# Nanobody variants against a DUF995 domain-containing protein

The target is a DUF995 domain-containing protein from an Alphaproteobacteria bacterium.

Target sequence: MRLDIGGMTLALALCTAAPGASAQGVLKLAQAASPSESATAQRLVGVAAWNTLVGNSLTGKEDGETLVEYYAPDGTAKSMLGNEISTGKWALVGETICFQYSDQNEMECYKLEVMGNTVTFTDQKGTGTRYEILKGNPKGL

Starting nanobody (both chains are numbered sequentially, with no antibody scheme): EVQLVESGGGVVQPGGSLRLSCVASRIISDLPFMAWYRQTPGNQRDWLATIASNGSTKYADSVKGRFTVSRDNAKNTVYLQMNSLRPEDTALYYCRDLVNNYWGQGTLVTVSS

This is the structural model for those sequences.
């Protein structure tokens, strides 16, 4: 039903690993580059970001209730907020993703950024909201 | 499969108006999103406007206030009303079914004195 959740507060901050180790050695082994590679290689925007969500879901919190949304490949979107389920449709429009839910009369369009397992939907006013990506359709929507 | 046929293009002076039509081969009330694009030679197609099955609309900044998209489900048609036309609006204009990714053949709009 809704993709526009005000406020910034869904805290999925997992990225505090410090690469720190300046060490010492001349050793090639350590190029401890391995550990940090996956943290920095996952930024996707636009269509590429949306393609990671098709067939998958997102989750977050709104006013203390869990939000889960599922995006089917056929252009269907299902939203569950608490116990309320709504059905809508999605389509790519340029570099944005647009939604129309049956209980809302306005089309809402967002720019997307995916970093790791987190997606940010940014509305036309520039307000971003973060969600966690869930594989598949865990709520059976 | 949906077939889309655009019409209404032509030659018009700067400041003039044109109304484009896009007739679909199936009932458009079943098509959740319809859109208009345009293309100049050597460039990609640029999105202009989208209209959802319930009538809600979104526009590219370059055409806001000048272009209006509408739909008439009874006539199975989507329209693009273009006002205050400028020479840079000269292009081939396409209608598109966004969900199923079908395009029309295009209709040419030329804005020149």

All structures and binding outcomes here are computed predictions rather than measurements.

## 1. Alanine 52 to glutamate

Changing the nanobody's alanine 52 to glutamate, in CDR2, gives a predicted loss of binding relative to the starting design. Neither version settles into a reliable pose, so contacts cannot explain the difference. The starting design remains the parent.

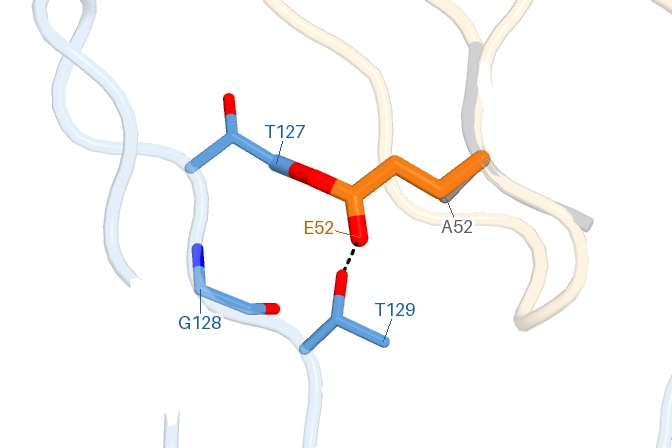
Alanine 52 to glutamate near target Thr127, Gly128 and Thr129, with the old binder overlaid on the new pose (old side chain gray, new orange, target residues blue). The close-ups each come from a single predicted structure, whose polar contacts are dashed; some don't hold up in repeat predictions, and the text doesn't count them.

## 2. Proline 32 to isoleucine

Following proline 32 to isoleucine in CDR1, the complex is predicted to be more stable. The nanobody now has a credible pose, with Ile32 against target Lys89. A branched hydrocarbon may suit lysine's long aliphatic stem, and removing proline may also free the loop. This variant becomes the parent.

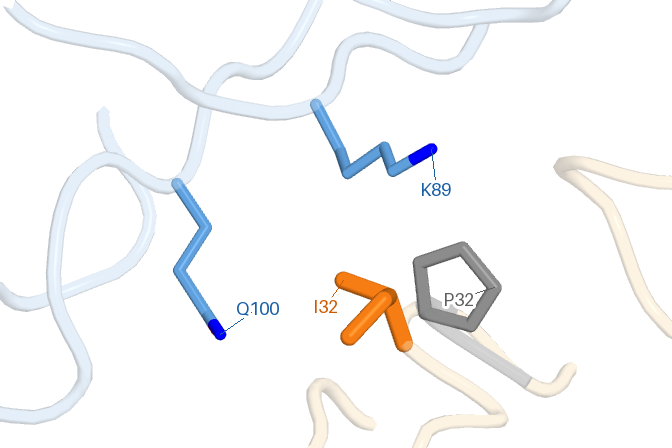
Proline 32 to isoleucine, with target Lys89 and Gln100.

## 3. Alanine 52 to histidine, valine 99 to serine

Introduced together, alanine 52 to histidine and valine 99 to serine greatly loosen predicted binding. In the parent, Ala52 rests against target Met107, while Val99 in CDR3 grazes target Asp74, Gly75 and Trp90. The variant has no dependable pose. Histidine may crowd Met107, but the two edits cannot be separated, and both are dropped.

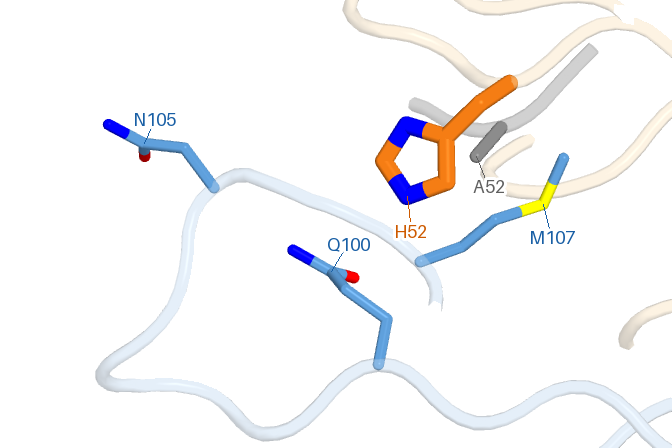
Alanine 52 to histidine, with target Gln100, Asn105 and Met107.

## 4. Threonine 50 to leucine

On a quick look, threonine 50 to leucine in CDR2 seems to help predicted binding a great deal. Threonine contacts only Val93 on the target, whereas leucine also reaches Cys98 and Met107. The larger, nonpolar side chain probably covers this hydrophobic patch better.

Elsewhere, Ile32 picks up target Gln100, Ser53 loses its hydrogen bond to that residue, and the nanobody's Lys58 trades target Met107 for Thr96. Leu50 is carried forward.

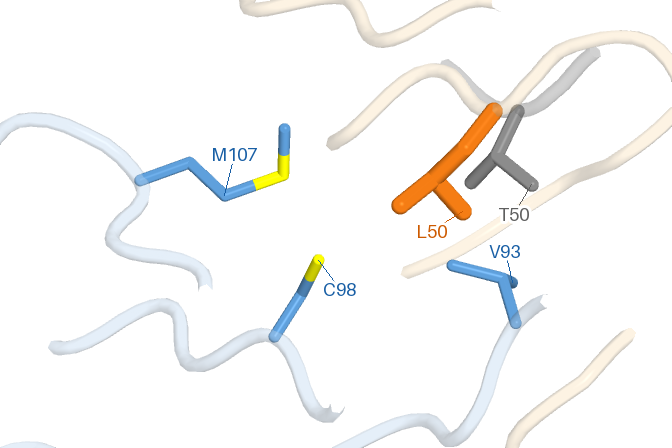
Threonine 50 to leucine, with target Val93, Cys98 and Met107.

## 5. Isoleucine 32 to asparagine

For isoleucine 32 to asparagine, the predicted result is a large loss against the parent. Isoleucine lies against target Lys89 and Gln100, while asparagine holds no lasting contact, probably being too short and polar to replace it. The nanobody's Asn54 gains contact with target Gln100, and Lys58 loses target Thr96. Ile32 stays.

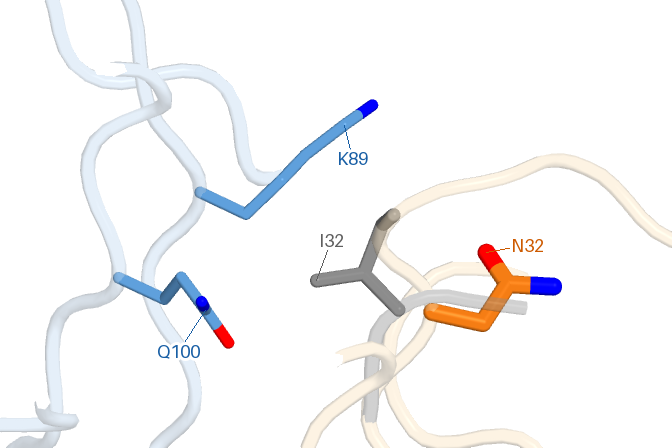
Isoleucine 32 to asparagine, with target Lys89 and Gln100.

## 6. Phenylalanine 33 to leucine, leucine 50 to phenylalanine

After phenylalanine 33 to leucine and leucine 50 to phenylalanine, the modelled complex is far less stable. The parent's Phe33, in CDR1, nestles among target Lys89, Trp90, Ala91, Phe99, Gln100 and Met107, and Leu50 covers the neighboring hydrophobic patch. The swap preserves composition but leaves no trustworthy pose, suggesting that shape matters at one or both sites. The parent is kept.

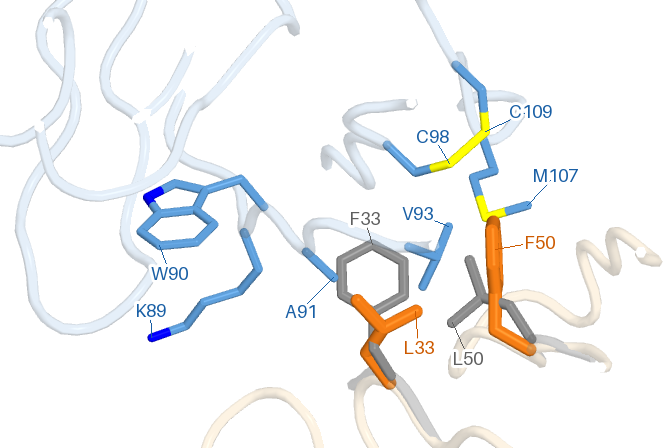
Phenylalanine 33 to leucine and leucine 50 to phenylalanine, overlaid on the parent's pose, with target Lys89, Trp90, Ala91, Val93, Cys98 and Met107.

## 7. Isoleucine 32 to glutamine, phenylalanine 33 to tyrosine

Built into the parent, isoleucine 32 to glutamine and phenylalanine 33 to tyrosine sharply weaken predicted binding. Both edits add polarity where CDR1 meets target Lys89 and Gln100, and the nanobody can no longer be placed reliably. This variant alone cannot apportion the blame, and neither edit is kept.

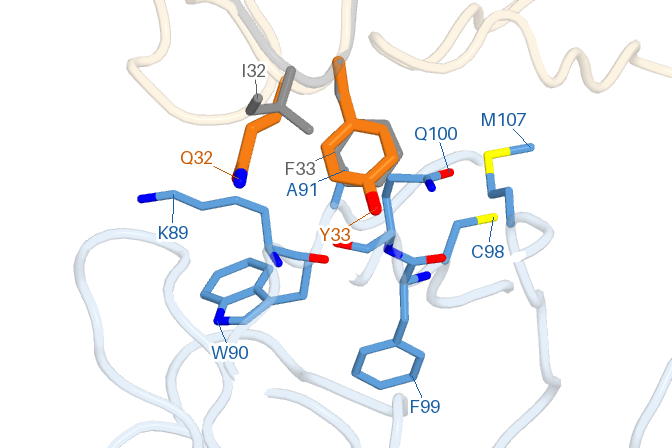
Isoleucine 32 to glutamine and phenylalanine 33 to tyrosine, overlaid on the parent's pose, with target Lys89, Trp90, Ala91, Gln100 and Met107.

## 8. Isoleucine 32 to glutamine

Taken alone, isoleucine 32 to glutamine seems to hurt predicted binding. Glutamine keeps the contact with target Lys89 and hydrogen-bonds to target Gln100, as the nanobody's Asn54 now does too. However, Phe33 loses touch with target Phe99.

Glutamine's extra length may explain why it fares better than asparagine, but the new hydrogen bonds apparently do not repay the lost nonpolar packing. Ile32 stays.

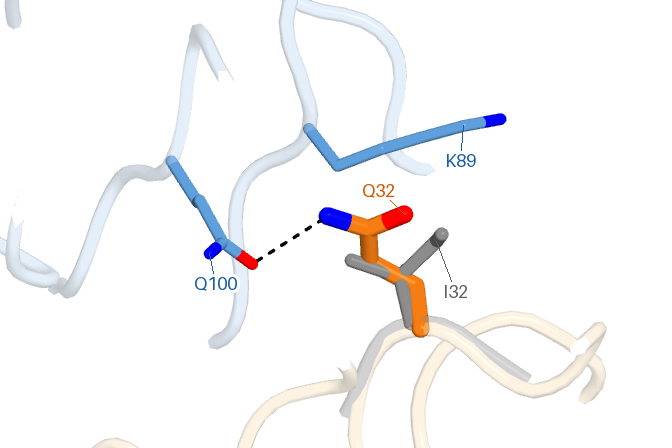
Isoleucine 32 to glutamine, with target Lys89 and Gln100.

## 9. Phenylalanine 33 to leucine, serine 56 to asparagine

Pairing phenylalanine 33 to leucine with serine 56 to asparagine gives a large predicted loss. In the parent, both Phe33 and CDR2's Ser56 lean on target Met107, while the variant finds no convincing pose. The missing ring is a plausible cause, though Asn56 may contribute. Both edits are discarded.

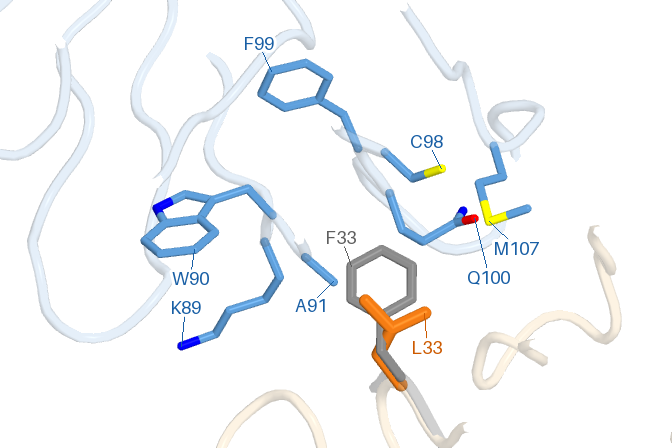
Phenylalanine 33 to leucine, overlaid on the parent's pose, with target Lys89, Trp90, Ala91, Phe99, Gln100 and Met107.

## 10. Phenylalanine 33 to tyrosine

Following phenylalanine 33 to tyrosine alone, the complex is predicted to be much less stable. One added hydroxyl is enough to turn the ring's broad contact, including target Trp90, Ala91 and Phe99, into an uncertain pose. The site may lack room or a hydrogen-bond partner for that group. This edit could account for variant 7 by itself. Phe33 stays.

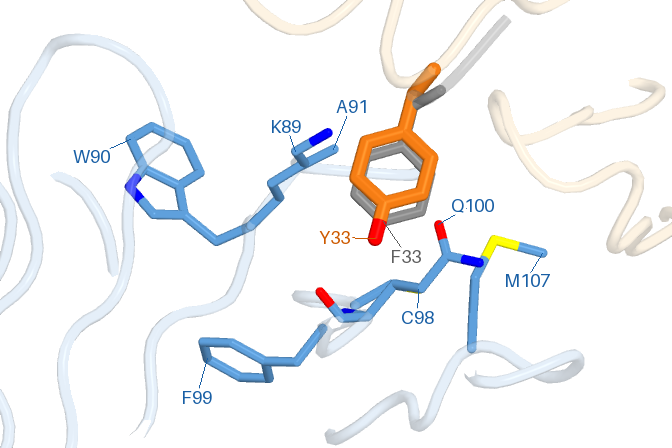
Phenylalanine 33 to tyrosine, with target Lys89, Trp90, Ala91, Phe99, Gln100 and Met107.

## 11. Lysine 58 to isoleucine, leucine 98 to methionine

Added to the parent, lysine 58 to isoleucine and leucine 98 to methionine tighten predicted binding. In CDR2, Lys58 contacts target Thr96 and Cys109, whereas Ile58 contacts target Cys98, Met107 and Cys109. The nanobody's Met98, in CDR3, meets target Ala91 just as leucine does, and Phe33 gains target Cys98.

Replacing a charge with a hydrocarbon beside these sulfur-containing residues plausibly helps, but neither edit is tested alone. Both go forward.

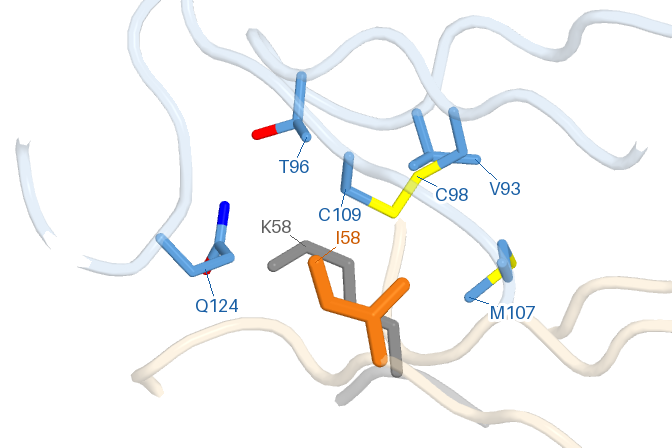
Lysine 58 to isoleucine, with target Val93, Thr96, Cys98, Met107 and Cys109.

## 12. Asparagine 54 to glycine, valine 99 to leucine

At first pass, asparagine 54 to glycine with valine 99 to leucine seems to help predicted binding. Asn54 in CDR2 contacts target Asp103 and hydrogen-bonds to the backbone there and at Asn105, while glycine only brushes target Gln100 and Asn105. Leu99 keeps valine's contact with target Lys89 and adds Gly75.

Meanwhile, Ala52 contacts target Met107, Ser56 hydrogen-bonds to the Met107 backbone, and Ser53 regains its bond to target Gln100, although Phe33 loses target Cys98. Glycine may let CDR2 settle better, and leucine has more reach, but the credit is shared. This becomes the parent.

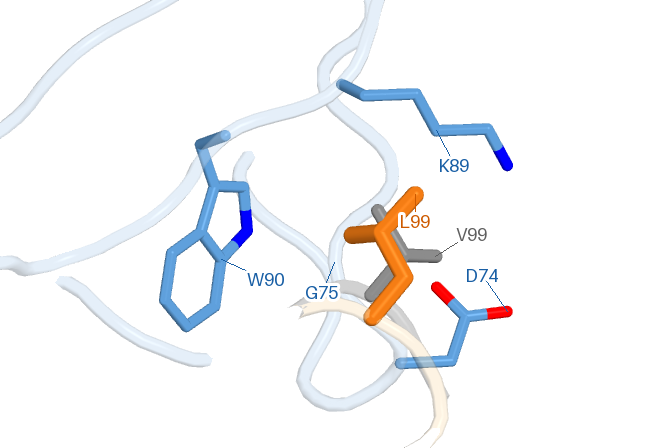
Valine 99 to leucine, with target Asp74, Gly75, Lys89 and Trp90.

## 13. Phenylalanine 33 to leucine, threonine 57 to arginine

For phenylalanine 33 to leucine with threonine 57 to arginine, predicted binding falls far below the parent's. The pose shifts, and Leu33 sits against target Val93, Cys98 and Met107, away from the ring's site by Trp90 and Ala91. Thr57 in CDR2 only skims target Met107, while Arg57 makes a backbone hydrogen bond with target Gln124.

Ile32 moves from target Lys89 to Met107, and Leu50 loses Met107. Ser53 exchanges target Gln100 for backbone bonds to Asn105 and Met107. These new bonds apparently cannot replace the original packing, and the parent stands.

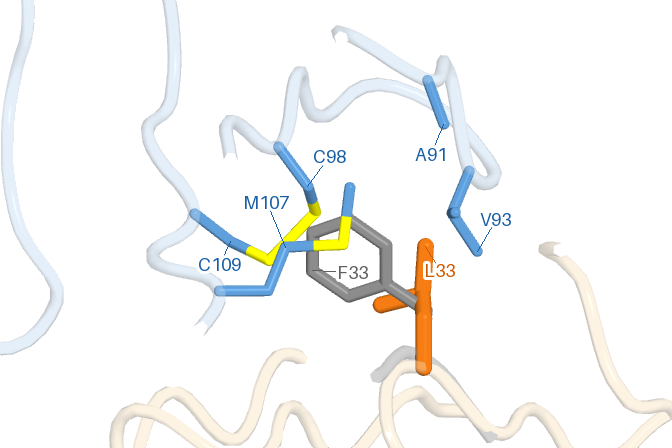
Phenylalanine 33 to leucine, with the old binder overlaid on the new pose and target Ala91, Val93, Cys98, Met107 and Cys109.

## 14. Serine 53 to isoleucine, leucine 99 to serine

After serine 53 to isoleucine and leucine 99 to serine, the modelled complex is about equally stable. Ile53 replaces a hydrogen bond to target Gln100 with packing. Ser99 gives up leucine's hold on target Gly75 and Lys89, only grazing Asp74 and Lys89. Ile32 regains target Gln100, and Phe33 regains target Cys98. Either both positions are tolerant or the effects cancel. The parent is retained.

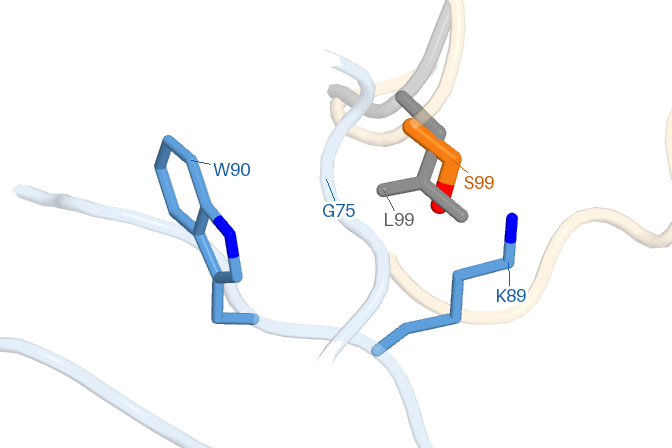
Leucine 99 to serine, with target Gly75, Lys89 and Trp90.

## 15. Isoleucine 32 to proline, glycine 54 to asparagine

Put back into the parent, isoleucine 32 to proline and glycine 54 to asparagine greatly loosen predicted binding. Pro32 still touches target Lys89, and Asn54 recovers a hydrogen bond to the backbone of target Asn105.

The losses lie elsewhere: Ser56 loses its bond to target Met107, Met98 loses target Val93, and Leu99 loses target Lys89. These two positions may therefore influence how the loops sit, though their effects are not separated. Neither reversion is kept.

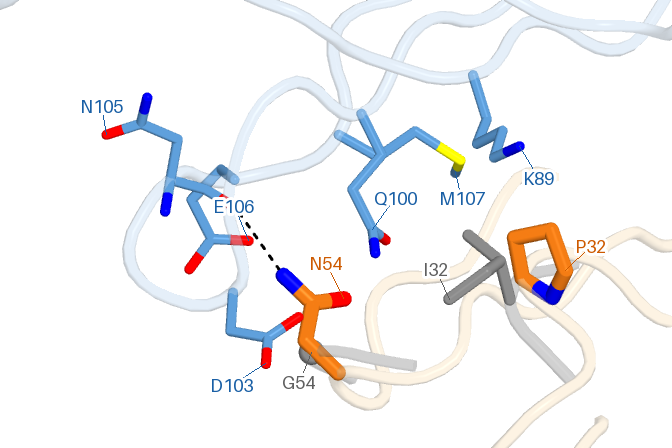
Isoleucine 32 to proline and glycine 54 to asparagine, with target Lys89, Gln100, Asp103, Asn105 and Met107.

## 16. Isoleucine 58 to leucine

On a quick check, isoleucine 58 to leucine looks neutral for predicted binding. Leucine keeps target Cys109 but trades Cys98 and Met107 for Thr96. Lysine makes those same contacts, so any advantage of an aliphatic residue here may lie more in its chemistry than its exact fit. Ile58 stays.

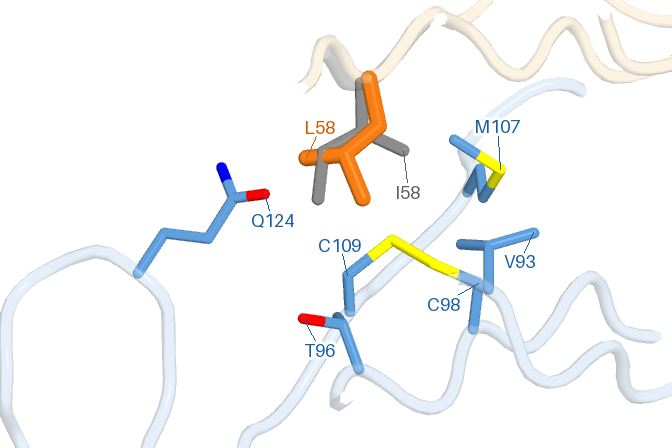
Isoleucine 58 to leucine, with target Val93, Thr96, Cys98, Met107 and Cys109.

## 17. Phenylalanine 33 to tyrosine, threonine 57 to methionine

Combining phenylalanine 33 to tyrosine with threonine 57 to methionine gives a large predicted loss. The parent's Phe33 is widely engaged and Thr57 hardly meets target Met107, while the variant's placement is unresolved. Tyrosine alone has the same effect in variant 10, so this says little about Met57. The parent is unchanged.

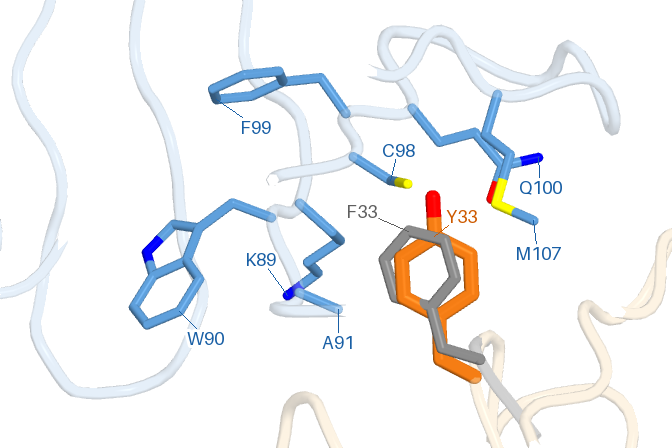
Phenylalanine 33 to tyrosine, with target Lys89, Trp90, Ala91, Phe99, Gln100 and Met107.

## 18. Phenylalanine 33 to leucine, serine 53 to tyrosine

Following phenylalanine 33 to leucine and serine 53 to tyrosine, the predicted complex is far less stable. The edits remove both the central ring and the serine that hydrogen-bonds to target Gln100, and no reliable pose emerges. Leu33 is never tested alone, but every variant carrying it fares much worse, making it the likelier cause. Both edits are dropped.

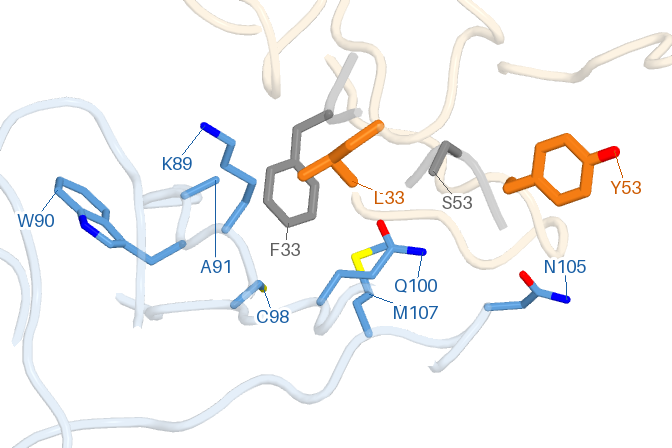
Phenylalanine 33 to leucine and serine 53 to tyrosine, with target Lys89, Trp90, Ala91, Gln100, Asn105 and Met107.

## What this target wants from a binder

The best design is variant 12, carrying Ile32, Leu50, Gly54, Ile58, Met98 and Leu99. It has a confidently modelled interface and is predicted to bind far better than the starting nanobody.

Final sequence: EVQLVESGGGVVQPGGSLRLSCVASRIISDLIFMAWYRQTPGNQRDWLALIASGGSTIYADSVKGRFTVSRDNAKNTVYLQMNSLRPEDTALYYCRDMLNNYWGQGTLVTVSS

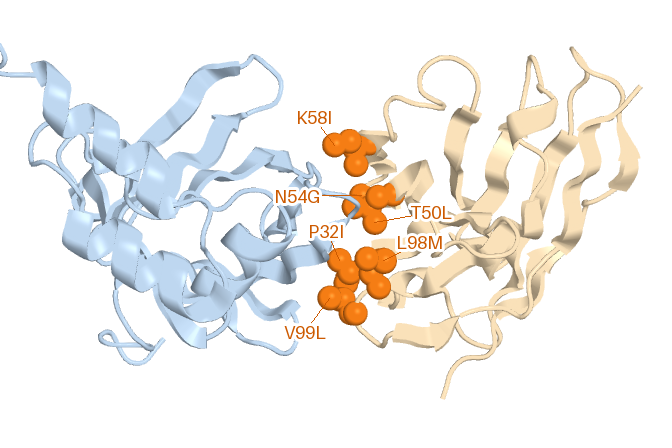
The whole final complex, with the target pale blue, the binder pale orange and side chains that differ from the start as orange spheres.

The predictions favor nonpolar coverage of the target's strands, centered on the nanobody's Phe33 among target Lys89, Trp90, Ala91, Phe99, Gln100 and Met107. Beside it, they favor isoleucine at 32 against target Lys89, and leucine at 50 over target Val93, Cys98 and Met107. The framework's Trp47 also covers Val93.

With less certainty, because the edits come in pairs, they favor an aliphatic residue at 58 near target Cys109 (isoleucine or leucine) and glycine at 54. In that arrangement, small Ala52 and Ser56 fit against target Met107, and Ser53 hydrogen-bonds to target Gln100. In CDR3, Met98 meets target Ala91 and Val93, and Leu99 meets Gly75 and Lys89, though neither is shown to be essential.

The predictions argue against tyrosine and probably leucine at 33, and against proline or a polar amide at 32. Extra hydrogen bonds do not rescue predicted binding in these variants when the nonpolar packing is disturbed.